Student: This site on a phage integrase family protein mixes greasy leucines and a phenylalanine with exposed backbone and charges of both signs. How can a minibinder cover the nonpolar patches while satisfying their polar neighbors?

The target sequence is: MLAPSEVDALRAALRTHRDRAMLEAMLLGGLRRCEVLGLRLADADAGQRRLFVAEGKGGRQRIVPVSARFFASLGKYLDQERPPSATTERVFVVLKGPRRGAPLSAAGVDEIFDGARLGRT

The starting binder is: SPLSEATLRRAREVWEAAAREAVRRFGPDSDLSRFFRDNQDAFVRWFAKNATPGMSPEMGAIDFIIKNY

Structure prediction before any mutation:
């Protein structure tokens, strides 16, 4: 785990449980951005605190144990933020605008963090 | 006006602290540890060029990681 005070400051700057879960998957689970965006609902096993993560283009998977913090953020996101109308199996979806419920893309992630940066300055 | 040397030092320190934690958690040869090692100078240069006066180094690091890892 990254130094707690810096991690807590980073998480406090994010506005949604979705974004906290994504950052936690990357920093606490060591997942690349493309691995996080590729996660499917079936890939998350909260009971055993692990993710099934596709490894790049080869189609292979690895099992990644991830902290309880990630699963707490994920649970709140799924309960409070992920649109029930989303038809994709992807975990992380767009929360606002005409593409609400569509799979989140790398460009969408860039917008999220640009917006967070502007809103916090 | 240009970012202060103290601010750039803080940015480097934030990155280095994150790198040490990644090594502790995942080992020095993990993908995340390697990313931190390989991109320290790139992050600091990016932060110097792109940070607004109100952007913290911690937020800059988050932004850089999300966009590049």

Tutor: We can examine that mutant by mutant, comparing each with the baseline, the best design so far. All structures and binding effects here are model predictions, and experiments might show something different.

Student: Take R34E, in the binder's second helix, where Arg34 has no steady contact with the target. What happens?

Tutor: The modelled interaction gets stronger. Glu34 forms a salt bridge with target Lys57, while binder Asp31 gains contacts with the target's Lys57 and Arg62. An acid probably suits this basic patch better than another positive charge. R34E joins the baseline.

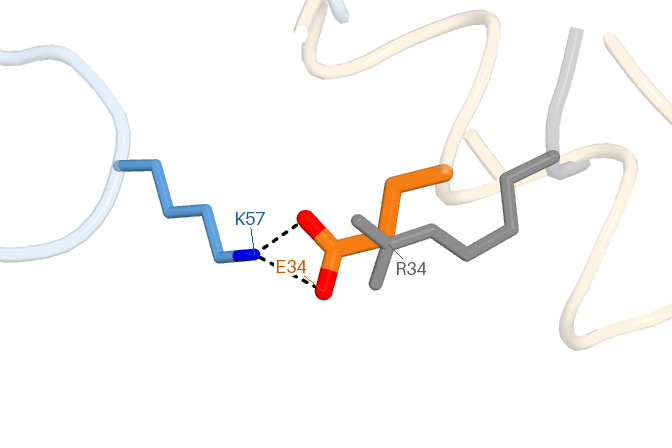
R34E beside target Lys57, with the old side chain in gray, the new one in orange and the target in blue. These views use one predicted model apiece and draw its polar contacts as dashes; the description keeps to bonds found in a majority of the models.

Student: Binder Glu58, in the third helix, lies against the target's Ala3 and Glu6, placing two negative charges close together. What about E58I?

Tutor: It is predicted to be harmful. Ile58 touches the same residues without the repulsion, but binder Ile62 loses contact with target Glu6. The glutamate may help position this helix, so it stays.

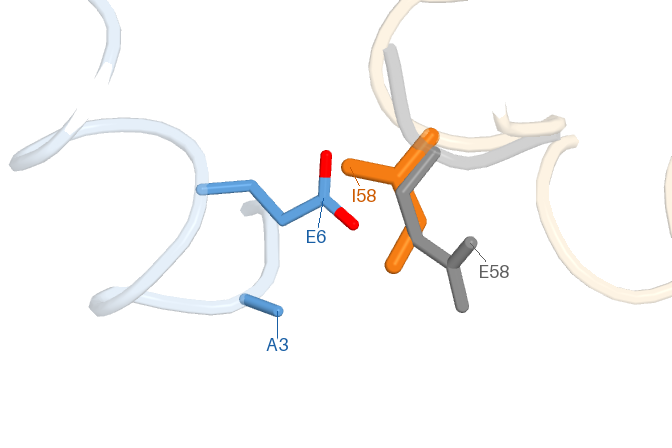
E58I beside target Ala3 and Glu6.

Student: And E58R, which gives that same neighbor of Ala3 and Glu6 a positive charge?

Tutor: The modelled interaction gets much weaker. Arg58 does form a salt bridge with target Glu6, but the binder shifts, its Ala18 leaving target Leu2 and its Glu21 losing a hydrogen bond to the backbone of target Met1. The new ion pair apparently cannot repay that disturbance.

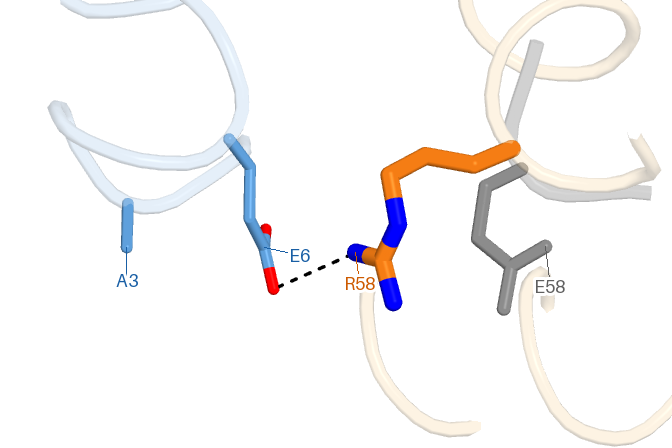
E58R with target Ala3 and Glu6.

Student: Further along that helix, binder Asp63 pairs with target Arg117 but also sits near the target's negative Asp114. How does D63L fare?

Tutor: It is computed to be favorable. Leu63 rests against target Phe113, and binder Ile66 gains contact with target Leu23. The Arg117 salt bridge goes, as do Asp31's contacts with target Lys57 and Arg62. Covering a nonpolar surface and removing repulsion seem to be worth more, and D63L is carried forward.

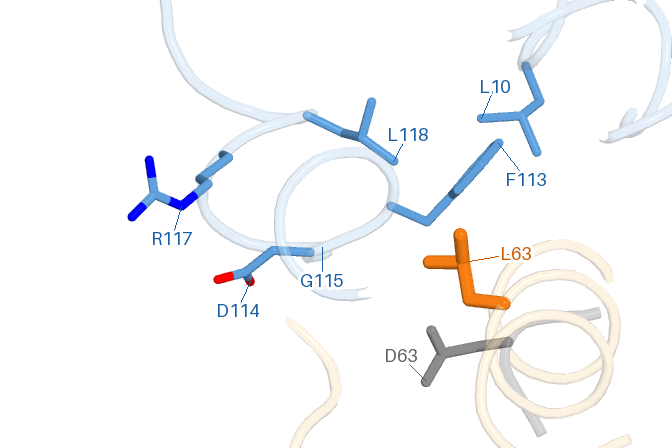
D63L among target residues including Phe113, Asp114 and Arg117.

Student: What does E58I do on this new baseline, where Glu58 still touches target Ala3 and Glu6?

Tutor: Again the modelled interaction gets weaker. Ile58 touches only Glu6, which loses its contacts with binder Met59 and Ile62, and the hydrogen bond from binder Glu21 to target Met1 disappears. Binder Ile62 reaches target Leu10, but that does not appear to compensate.

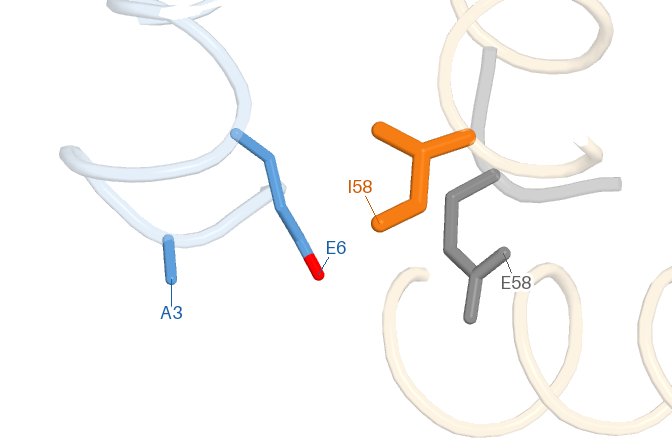
E58I in the Leu63 background, near target Ala3 and Glu6.

Student: Suppose F26Y and D31E come together. Phe26, in the binder's first helix, covers target Gly29 and Gly30, and Asp31, in the second, forms a salt bridge with target Arg32.

Tutor: The pair is predicted to be very harmful. Tyr26 only grazes Gly30. Glu31 keeps the salt bridge and reaches target Lys57, but lies near the target's acidic Glu35. Binder Glu21, Arg25 and Tyr69 all lose hydrogen bonds to the target backbone, which may explain the cost, though this mutant cannot divide it between the replacements.

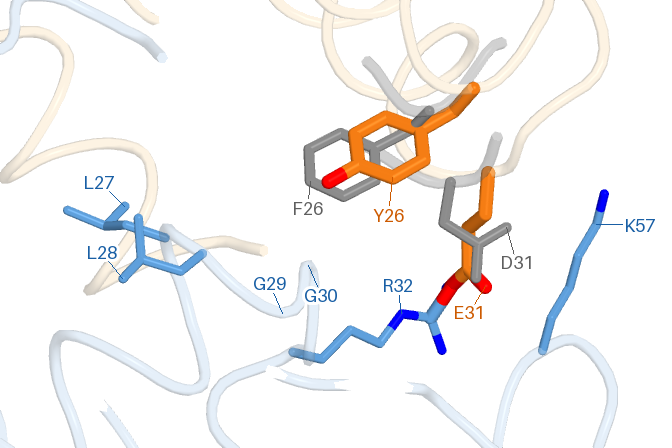
F26Y and D31E near target Gly29, Gly30, Arg32 and Lys57.

Student: Binder Lys67, late in the third helix, makes a backbone hydrogen bond with target Arg33. What about K67L?

Tutor: That is computed to be unfavorable. Leu67 keeps the bond and leans on target Asp110, while binder Ala18 loses target Leu2. A hydrocarbon is probably a poorer neighbor for this acidic surface than a positive side chain, so lysine remains.

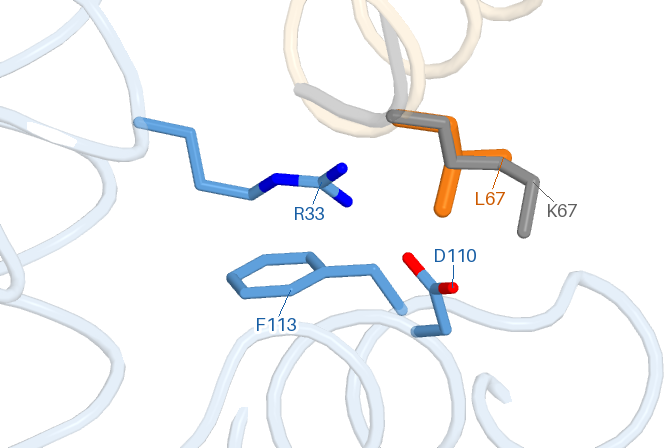
K67L beside target Arg33, Asp110 and Phe113.

Student: Return to binder Glu58, against target Ala3 and Glu6. E58D shortens it but keeps the charge.

Tutor: It is predicted to be harmless, with no clear gain, so the baseline keeps Glu58. Asp58 retains both contacts and hydrogen-bonds to the backbone of Ala3, while binder Glu21 loses its bond to target Met1. Acids often stabilize the start of a helix, which might be why both outperform isoleucine and arginine here.

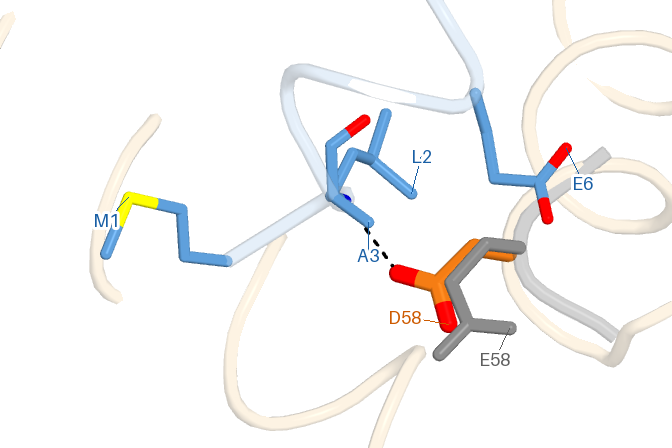
E58D beside target Met1, Leu2, Ala3 and Glu6.

Student: Just before that helix, the binder's loop residue Ser56 hydrogen-bonds to target Glu6. What does S56D do?

Tutor: It makes the modelled interaction far weaker. Asp56 finds no steady partner and the binder moves, separating its Glu58 from target Ala3 and its Met59 from Glu6. The likely trouble is that a hydroxyl able to donate a hydrogen bond becomes a carboxylate that repels Glu6.

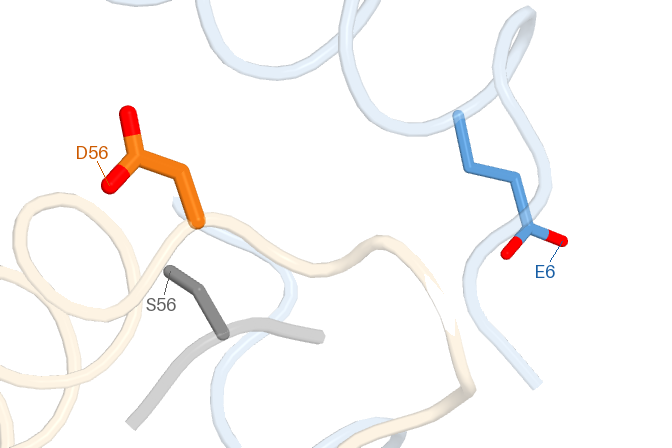
S56D near target Glu6.

Student: Consider T52M with Y69E. The binder's loop residue Thr52 just brushes target Gly115 and Ala116. Its terminal Tyr69 lies against target Met26, Gly30, Leu31 and Arg32, and hydrogen-bonds to the Gly30 backbone.

Tutor: Together they are computed to be strongly unfavorable. The binder has no reliable predicted placement, so there are no new contacts to interpret. Losing the well-embedded tyrosine is a plausible cause, but T52M could contribute.

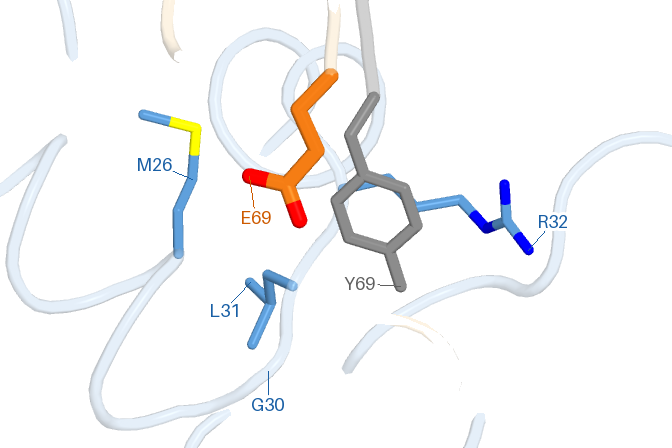
Y69E with target Met26, Gly30, Leu31 and Arg32.

Student: And A18F with Y69A? Ala18, in the binder's first helix, touches target Leu2, and Tyr69 has the contacts I just described.

Tutor: This mutant is also predicted to be very harmful, and its position on the target is again uncertain. Alanine cannot supply the tyrosine's ring or hydroxyl, while phenylalanine might crowd Leu2. Both pairs cast suspicion on removing Tyr69, but neither isolates it.

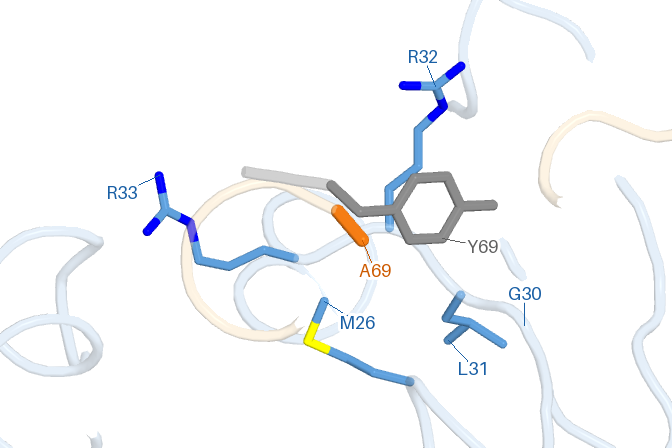
Y69A laid onto the baseline's pose, with target Met26, Gly30, Leu31, Arg32 and Arg33.

Student: What about F26Y alone, adding a hydroxyl to the ring that covers target Gly29 and Gly30?

Tutor: The modelled interaction gets much weaker. Tyr26 leaves the glycines, touching target Met1 and hydrogen-bonding to the backbone of target Leu28. Glycines expose flat backbone that a ring can lie on, and the hydroxyl seems to disturb that fit. This replacement could by itself account for the earlier result with D31E.

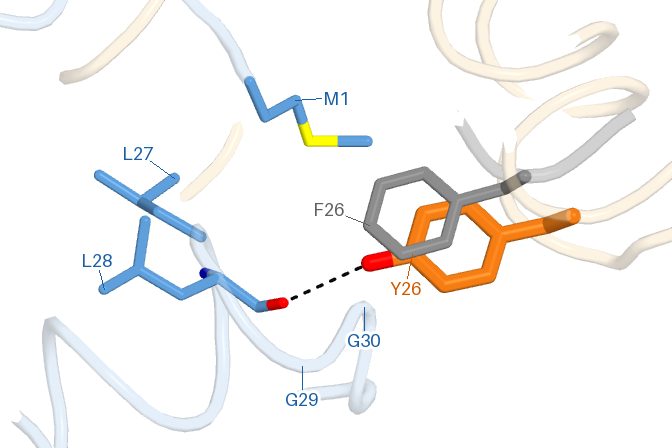
F26Y near target Met1, Leu28, Gly29 and Gly30.

Student: Now combine A6E and L63F. Binder Ala6, in the first helix, has no steady target contact, and Leu63 rests on target Phe113.

Tutor: The modelled interaction gets much stronger, and both replacements enter the baseline. Phe63 spans the target's Leu10, Phe113, Ala116 and Arg117, and binder Trp46 and Asn50 now engage Arg117 too. The binder's new Glu6 has no steady partner. The larger ring probably fills this nonpolar patch better, although an indirect contribution from A6E cannot be excluded.

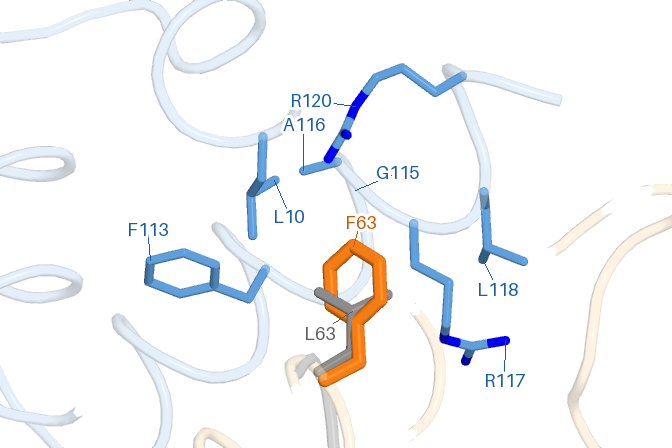
L63F among target residues including Leu10, Phe113, Ala116 and Arg117.

Student: Binder Lys67 now has salt bridges to target Asp110 and Asp114, besides its backbone bond with Arg33. How does K67R compare?

Tutor: It is computed to be about neutral. Arg67 preserves those interactions and presses against Asp110, while binder Asp31 and Glu34 lose target Lys57. Either positive side chain seems to serve, and the baseline retains lysine.

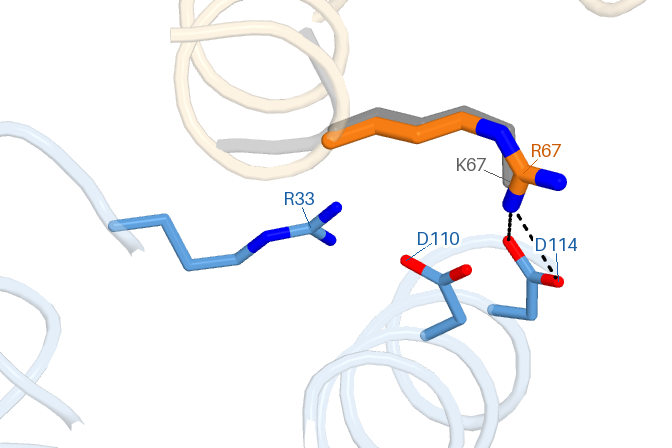
K67R with target Arg33, Asp110 and Asp114.

Student: What if D31E accompanies E58I? Binder Asp31 pairs with target Arg32, touches Lys57 and sits near Glu35, while Glu58 still lies against target Ala3 and Glu6.

Tutor: The combination is predicted to be harmful. Glu31 keeps the Arg32 salt bridge and stays near Glu35 but loses Lys57, and Ile58 keeps both its neighbors. Since E58I alone is unfavorable in the earlier predictions, we cannot assign the loss to D31E.

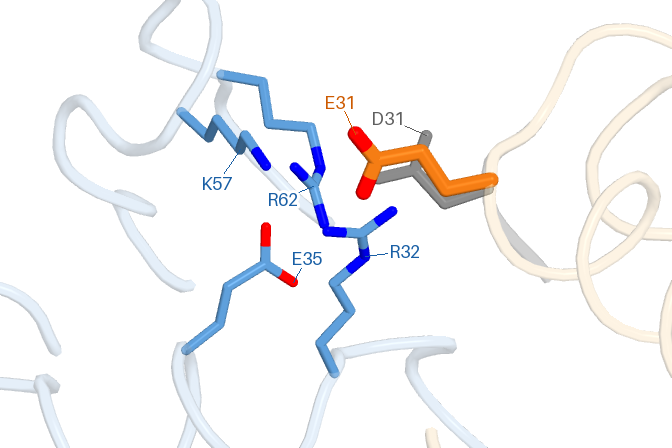
D31E among target Arg32, Glu35, Lys57 and Arg62.

Student: How about I62V with I66V, in the binder's third helix? Ile62 touches the target's Leu2, Glu6, Val7 and Leu27, and Ile66 touches its Leu23 and Phe113.

Tutor: Trimming both is computed to be highly unfavorable. Val62 gains Leu10 but loses Glu6 and Val7, and Val66 no longer reaches Leu23. Binder Ala18 and Glu21 also lose their contacts at the start of the target chain. The shorter side chains probably underfill the hydrophobic center, though their separate effects are unknown.

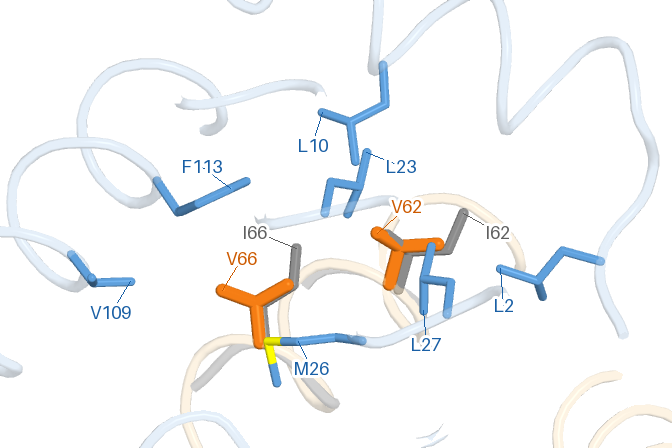
I62V and I66V among target residues including Leu2, Leu10, Leu23, Leu27 and Phe113.

Student: Which design comes out best overall?

Tutor: The one carrying A6E, R34E and D63F, the last reached by way of leucine. Its predicted interaction is far stronger than the starting binder's, and its interface is modelled with confidence.

Its sequence is: SPLSEETLRRAREVWEAAAREAVRRFGPDSDLSEFFRDNQDAFVRWFAKNATPGMSPEMGAIFFIIKNY

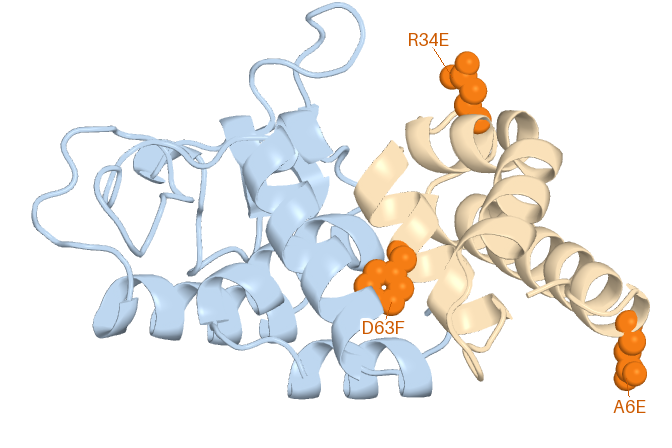
The final complex, with the target in pale blue, the binder in pale orange and side chains that differ from the start as orange spheres.

Student: So what does this target want from a binder?

Tutor: The predictions favor a well-filled nonpolar center, with binder Phe63 against target Leu10 and Phe113, flanked by isoleucines at 62 and 66. They favor binder Phe26 over the target's Gly29 and Gly30 and, less certainly, Tyr69 beside target Met26 and Leu31.

Around that center, they favor acids at binder positions 31 and 34 facing target Arg32 and Lys57, and lysine or arginine at 67 facing target Asp110 and Asp114. Near target Glu6, they favor serine at 56 and, despite the like charge, an acid at 58.

They argue against tyrosine at 26, aspartate at 56, isoleucine or arginine at 58, leucine at 67, and shortening both central isoleucines together. A new salt bridge or hydrogen bond may be a poor trade if it disturbs the packing around it.